Biochemist: The target is a DUF4160 domain-containing protein from Pseudomonadota: MPTVLRKYGLRFHFYGFDMGEPRHIHVAGHGGTAKIWLEPIELVEAKGFNAGDLKRIMEVVTDHHGQFVEAWDEFSKSVS

The starting antibody Fv, numbered sequentially along each chain, is: VH: QITLKESGPTLVKPTQTLTLTCTVSGFSLTDYDVHWIRQPPGKALEWLGVILHDGKTSYNAAFMSRLTITKDNSKNQVVLTMNNMDPVDTATYYCARIEPEKLSFAYWGQGTLVTVSS VL: DIQMTQSPSSLSASVGDRVTITCKASQDIQNEFAWYQQKPGKAPKLLIYDATSRYTGVPDRFSGSGYGTDFTFTISSLQPEDIATYFCQQNYRIPETFGQGTKLEIK

This is the structural model for those sequences.
Amino acid sequence: MPTVLRKYGLRFHFYGFDMGEPRHIHVAGHGGTAKIWLEPIELVEAKGFNAGDLKRIMEVVTDHHGQFVEAWDEFSKSVS
Amino acid sequence: QITLKESGPTLVKPTQTLTLTCTVSGFSLTDYDVHWIRQPPGKALEWLGVILHDGKTSYNAAFMSRLTITKDNSKNQVVLTMNNMDPVDTATYYCARIEPEKLSFAYWGQGTLVTVSS
Amino acid sequence: DIQMTQSPSSLSASVGDRVTITCKASQDIQNEFAWYQQKPGKAPKLLIYDATSRYTGVPDRFSGSGYGTDFTFTISSLQPEDIATYFCQQNYRIPETFGQGTKLEIK
Repeated sequence: MPTVLRKYGLRFHFYGFDMGEPRHIHVAGHGGTAKIWLEPIELVEAKGFNAGDLKRIMEVVTDHHGQFVEAWDEFSKSVS
Repeated sequence: QITLKESGPTLVKPTQTLTLTCTVSGFSLTDYDVHWIRQPPGKALEWLGVILHDGKTSYNAAFMSRLTITKDNSKNQVVLTMNNMDPVDTATYYCARIEPEKLSFAYWGQGTLVTVSS
Repeated sequence: DIQMTQSPSSLSASVGDRVTITCKASQDIQNEFAWYQQKPGKAPKLLIYDATSRYTGVPDRFSGSGYGTDFTFTISSLQPEDIATYFCQQNYRIPETFGQGTKLEIK
């Protein structure tokens, strides 16, 4: 479950068993979890986050979009 | 309080199918993934697979031809089925849950020893 | 699969000693790494996650360090209740894999 970014007490990571899904990122921290599509950027699900946390999460995903896509592609090659 | 508990047969004959049930409490199977991990006597732990909150599964390639994980969310039960058991499959079988913020197995069942012998 | 190799396989130490156990991953796993304690007949207990962070309720005599491929677990002052087998684990890539364990005994 590689961690791509740590910011604001949040962990942005992949699961190694998400093969065959569209590009996405998982978020954990502050008692919450979320899953976000990367193309287009869209919240899939979230638990335990308030509206401020979700706004911050979506801003981070937008600001680091290229990094997350590149990391997804690199990780996916190594799990084929 | 979060708990997991494995139940099922403790003795299985070679070629038979093993069915183990993990009963969970203190969390919903619609919110958390459940993993199966085994430990042969005196050997390292082996990850078998996972069933996700949404019902998708992922298996260790070494076992995937014989392994099925299913669940019933309303009964708080996760079921491991392993076909064609062999004496080398003798192990303590655990169900476990990751702590999402830590991505590590913080919650384990007590385990159940399954012996495969004629 | 990522192989996790622990050293030593067993060790014996006195109460109050500093104990060090090492674990090596066969490839770079960053800090996606944990340490567990297992007592006979019991399930593993999480001690250290993210290579360096103590899990809730774990005494501060337990610590971990490392990044990439080389990881170290330390008990700063061994206590009688620390008799157990200790395992490392990578959670970077499936299948998650575990070290063979280090059996710790008190002299």

Where do they meet?

Structural biologist: None of these antibodies has been made or tested, so structures and outcomes alike are predictions. Target F17, on a loop, lies against CDR-H2 and CDR-L3, while the target's N-terminal M1 sits between CDR-H3 and the light chain. Target strands present charged R6, R11, E45 and K47.

Biochemist: How does a candidate with light-chain N91Y and I94N fare?

Structural biologist: In CDR-L3, N91 touches target M1 and hydrogen-bonds to it backbone to backbone, while I94 rests on target G16 and F17. The candidate ranks far below the start. It has no reliable pose, so crowding by tyrosine and lost hydrophobic contact with F17 are only guesses.

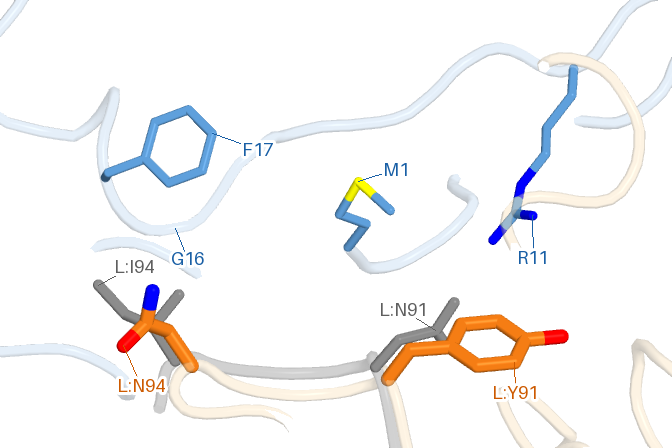
Light-chain N91Y and I94N with target M1, R11, G16 and F17, with old side chains gray, new ones orange and target residues blue. These views use one predicted model apiece and draw its polar contacts as dashes; the text follows the consensus of the predictions, so the two can differ.

Biochemist: What about heavy-chain L103Y with light-chain Y92F?

Structural biologist: L103, in CDR-H3, lies against target M1, R11 and H13. Y92, in CDR-L3, touches target P2 and shares a backbone hydrogen bond with M1. Predicted binding is far weaker than for the start, and the pose is uncertain. Tyrosine may be too bulky at 103, but neither mutation is isolated.

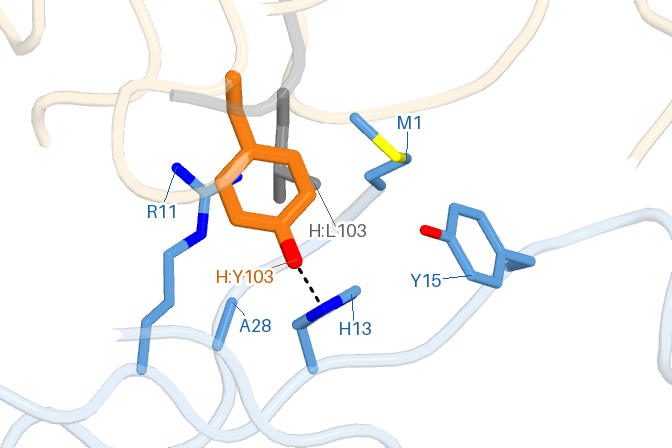
Heavy-chain L103Y with target M1, R11, H13 and Y15.

Biochemist: And heavy-chain D31E with S58N?

Structural biologist: D31, in CDR-H1, forms a salt bridge with target K47, and S58, in CDR-H2, touches target F17. This ranks far lower too, so the start stays. Both changes look mild, and without a trustworthy pose the drop is unexplained.

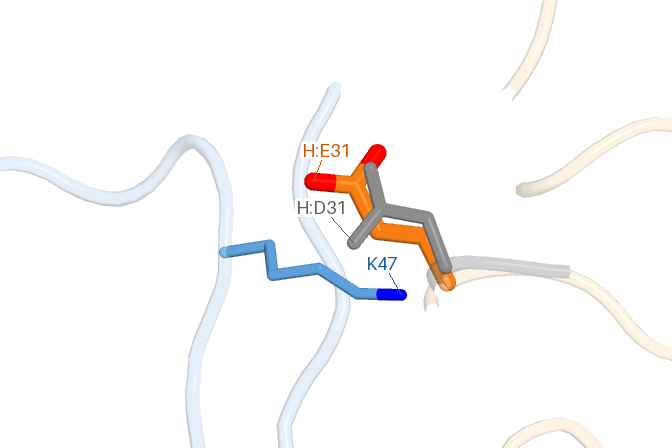
Heavy-chain D31E, laid onto the earlier design's pose, with target K47.

Biochemist: What does heavy-chain K102I do alone?

Structural biologist: K102, in CDR-H3, only grazes target R11. The candidate ranks higher and becomes the best design so far. Isoleucine makes equally little contact, though heavy-chain H35 now meets target F17. Removing a positive charge near the arginine may be what helps.

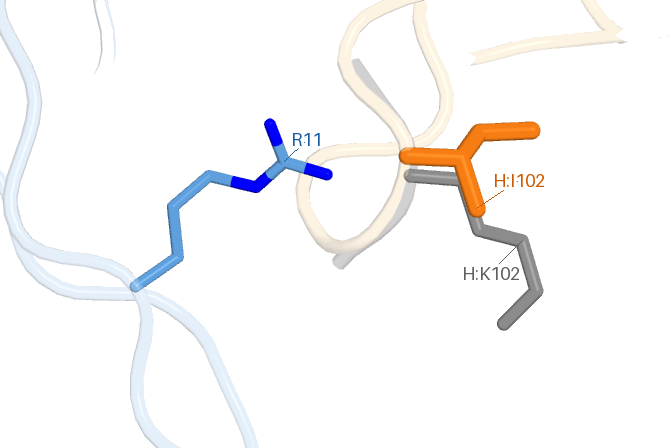
Heavy-chain K102I with target R11.

Biochemist: Suppose we add heavy-chain L103N and light-chain E96R.

Structural biologist: Here L103 touches target M1, R11, H13 and Y15, while E96, in CDR-L3, just brushes M1. Predicted binding is weaker. Asparagine hydrogen-bonds to the M1 backbone and keeps R11 but loses H13 and Y15. Arginine reaches M1, while heavy-chain I98 loses it. The new polar contact probably does not repay the lost hydrophobic packing.

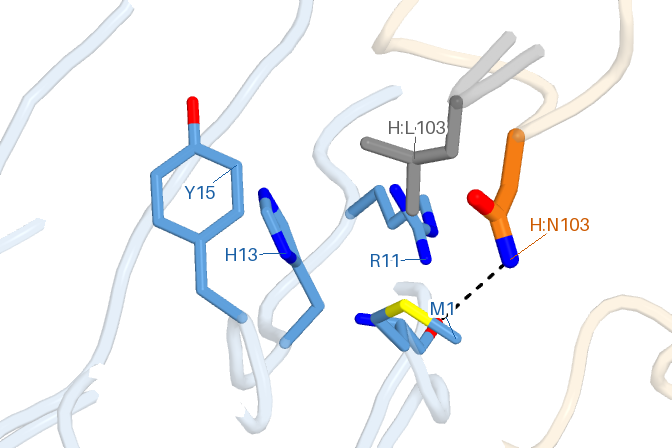
Heavy-chain L103N with target M1, R11, H13 and Y15.

Biochemist: How about heavy-chain H53Y and S58R?

Structural biologist: In CDR-H2, H53 hydrogen-bonds to target E45, and S58 borders target F17. The pair ranks lower. Tyrosine touches E45 without the hydrogen bond. Arginine bonds to the backbone of F17, but heavy-chain H35 loses that residue. The missing bond to E45 may outweigh the new one.

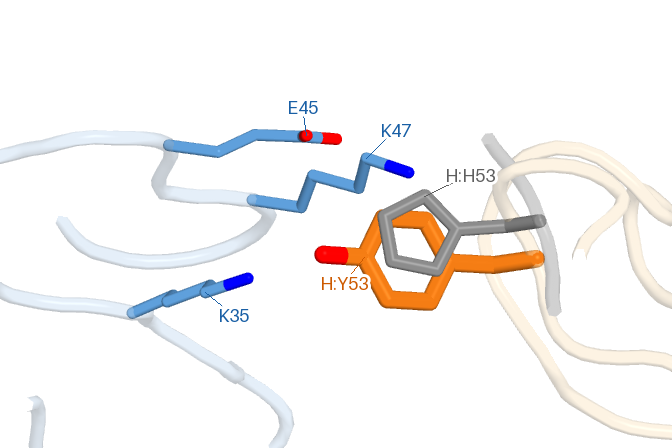
Heavy-chain H53Y with target K35, E45 and K47.

Biochemist: And heavy-chain I98V with light-chain I94Y?

Structural biologist: I98, in CDR-H3, touches target M1, and I94 meets target G16 and F17. This candidate falls below the best design so far. Valine makes no stable contact, while tyrosine spans M1 and F17. Heavy-chain H35 and V50 both lose F17, suggesting that the larger ring disturbs its seating, though shortening I98 could also matter.

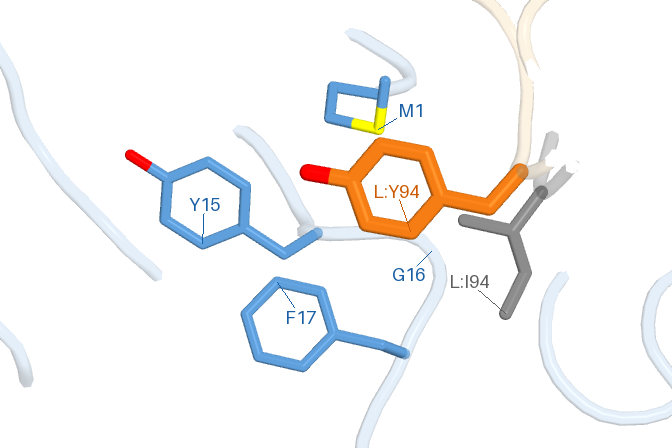
Light-chain I94Y with target M1, Y15, G16 and F17.

Biochemist: What happens with light-chain R93T and E96L?

Structural biologist: In CDR-L3, R93 touches and hydrogen-bonds to target F75 and S78, while E96 hardly reaches target M1. Predicted binding is stronger, and both mutations are carried forward with heavy-chain K102I. Threonine still touches F75, without the hydrogen bonds. Leucine meets target F17, as does heavy-chain framework W47. A more hydrophobic pocket for F17 is a plausible reason, but either mutation could contribute.

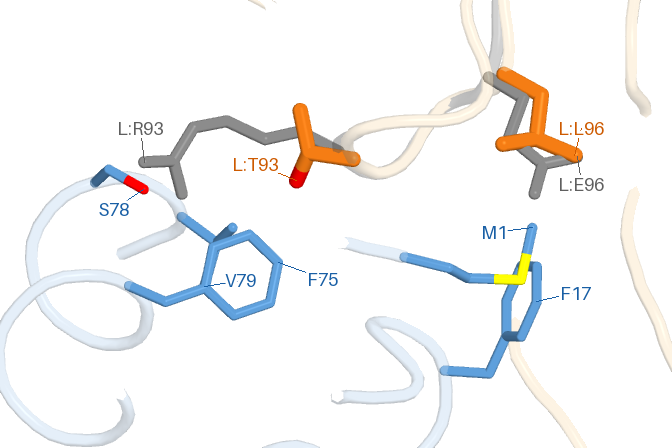
Light-chain R93T and E96L with target M1, F17, F75, S78 and V79.

Biochemist: What about heavy-chain D31P on that background?

Structural biologist: D31 still pairs with target K47. The proline candidate ranks lower. It touches K47 but cannot form the salt bridge, and light-chain L96 loses target F17. The charge probably matters, yet the earlier glutamate candidate keeps it and also drops, perhaps through its extra length or its partner mutation.

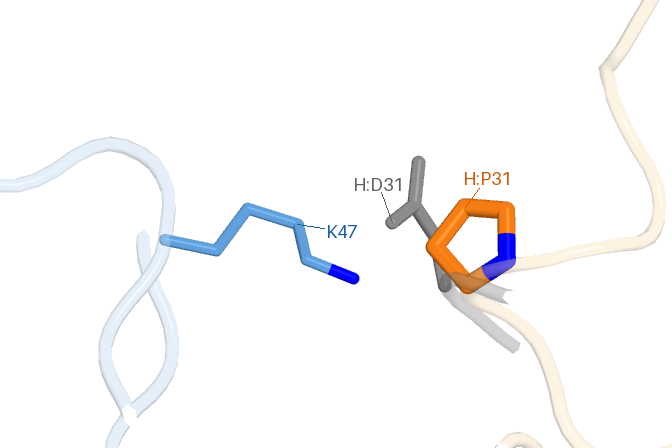
Heavy-chain D31P with target K47.

Biochemist: And heavy-chain L52D with light-chain Y92K?

Structural biologist: L52, in CDR-H2, rests against target F17, and Y92 now touches target P2 and F75. Predicted binding becomes far weaker. Aspartate gives up F17 and sits near the like-charged target D18. Lysine keeps the backbone bond to target M1 but loses P2 and F75. Lost packing and repulsion likely add together.

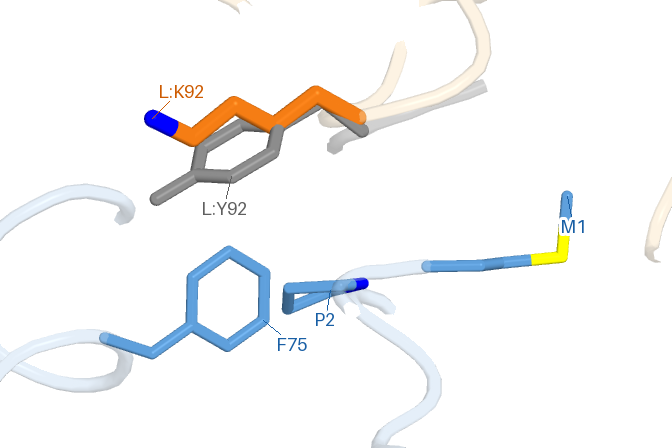
Light-chain Y92K with target M1, P2 and F75.

Biochemist: How do heavy-chain K56I and L103H compare?

Structural biologist: K56, in CDR-H2, forms a salt bridge with target E21, and L103 touches target M1, R11 and H13. The candidate ranks far lower. Histidine keeps those neighbours and adds hydrogen bonds to R11 and H13, but the salt bridge disappears and packing around target M1 and F17 thins. The new bonds apparently cannot offset those losses, or the cost of burying a polar ring.

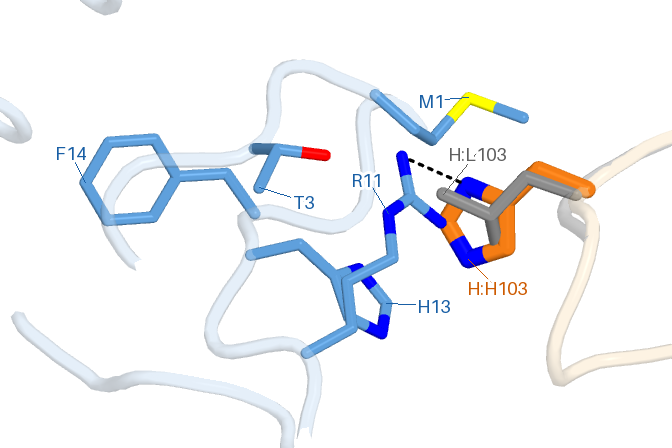
Heavy-chain L103H with target M1, T3, R11 and H13.

Biochemist: What of heavy-chain V50Y with L103W?

Structural biologist: V50, in CDR-H2, touches target F17, and L103 sits against target M1, R11 and H13. The result is far weaker predicted binding. Tyrosine retains F17, but heavy-chain H35 and W47 lose it, and tryptophan trades target H13 for Y15. Both sites may be too tight for large rings.

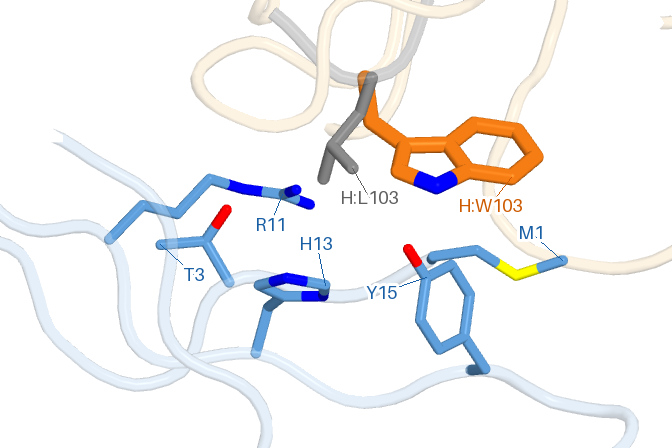
Heavy-chain L103W with target M1, R11, H13 and Y15.

Biochemist: And heavy-chain V50E with L103V?

Structural biologist: These replace the same valine beside target F17 and leucine beside target M1, R11 and H13. The candidate ranks far lower, with no dependable pose to inspect. Glutamate might bury a charge against F17, and valine might be too short to fill leucine's space.

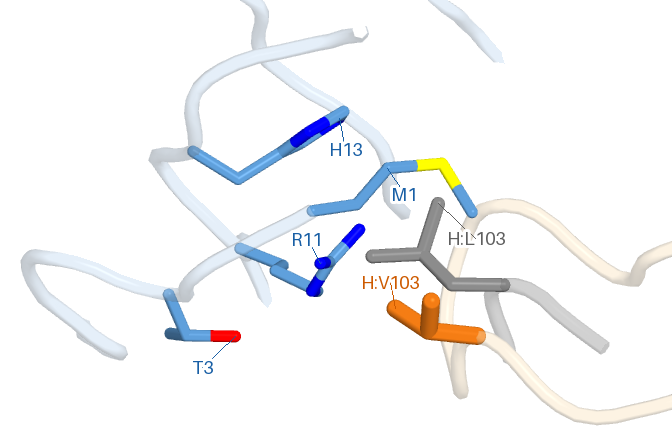
Heavy-chain L103V with target M1, T3, R11 and H13.

Biochemist: What comes of heavy-chain S58F and light-chain E32I?

Structural biologist: S58 borders target F17. E32, in CDR-L1, touches target M1 and P2 and hydrogen-bonds to the side chain and backbone of target T3. Predicted binding is weaker. Isoleucine loses those bonds and only skims that stretch. Phenylalanine touches target F17 and D18, while heavy-chain H35, W47 and V50 lose F17. Either disruption could be responsible.

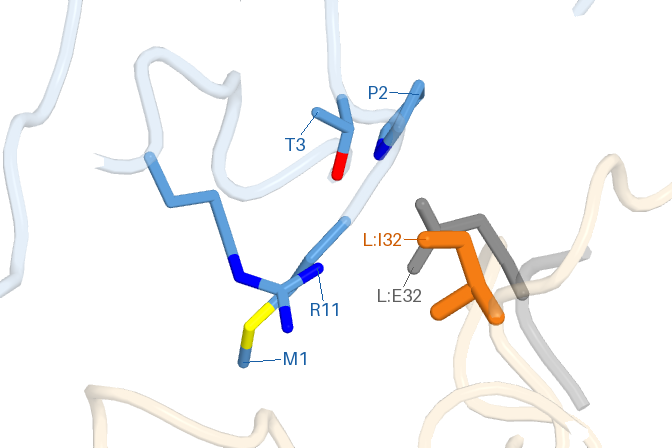
Light-chain E32I with target M1, P2, T3 and R11.

Biochemist: How about light-chain N31D and I94V?

Structural biologist: N31, in CDR-L1, scarcely reaches target R6, and I94 here touches only target F17. This candidate ranks higher, and both mutations stay. Aspartate forms a salt bridge with R6, and valine meets target G16 as well as F17. Better charge pairing, a neater fit against the loop, or both could explain the gain.

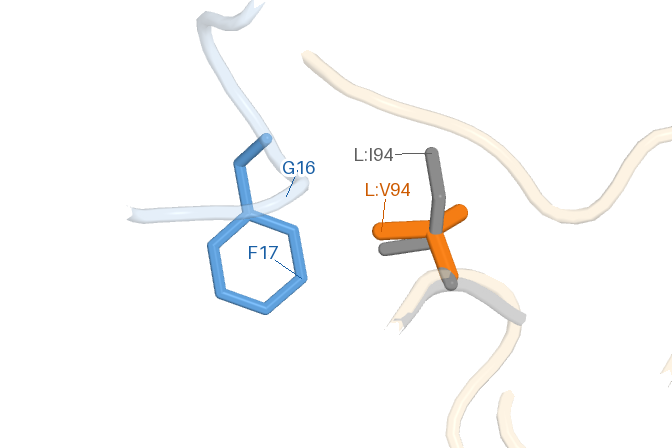
Light-chain I94V with target G16 and F17.

Biochemist: Which design is best overall?

Structural biologist: The one combining heavy-chain K102I with light-chain N31D, R93T, I94V and E96L. It ranks far above the start, and its interface is confidently predicted. Its sequence is: VH: QITLKESGPTLVKPTQTLTLTCTVSGFSLTDYDVHWIRQPPGKALEWLGVILHDGKTSYNAAFMSRLTITKDNSKNQVVLTMNNMDPVDTATYYCARIEPEILSFAYWGQGTLVTVSS VL: DIQMTQSPSSLSASVGDRVTITCKASQDIQDEFAWYQQKPGKAPKLLIYDATSRYTGVPDRFSGSGYGTDFTFTISSLQPEDIATYFCQQNYTVPLTFGQGTKLEIK

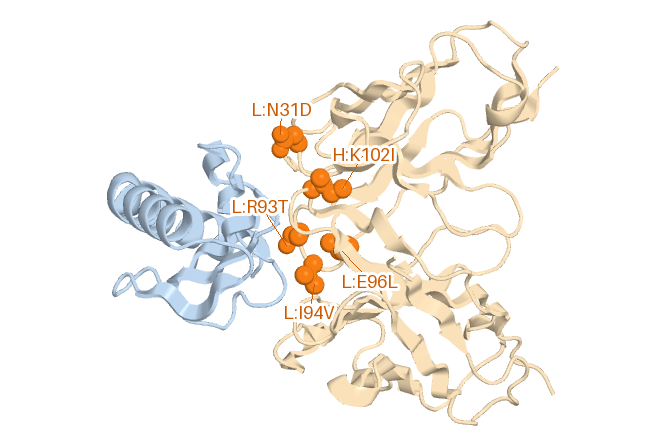
The whole final complex, with the target pale blue, the binder pale orange and side chains that differ from the start as orange spheres.

Biochemist: So what does this target want from a binder?

Structural biologist: The predictions favor a snug, largely hydrophobic pocket for target F17, built from heavy-chain H35, W47, V50, L52 and small S58, with light-chain V94 and L96. At the target's N-terminus, they favor aliphatic heavy-chain I98 and L103, backbone hydrogen bonds from light-chain N91 and Y92, and light-chain E32 bonding to target T3. Light-chain Y92 and T93 cover target F75.

Around that core they favor complementary polar groups: acidic light-chain D31 and D50 facing the target's R6 and R11 patch, and heavy-chain D31, K56 and H53 facing target K47, E21 and E45 respectively. Neutral isoleucine is preferred to lysine at heavy-chain 102.

They argue against charges or added bulk in the F17 pocket, against giving up salt bridges, and against replacing heavy-chain L103, since every candidate that does so ranks lower. Most mutations come in pairs, including all those at 103, so the preferences at individual positions remain largely inferences.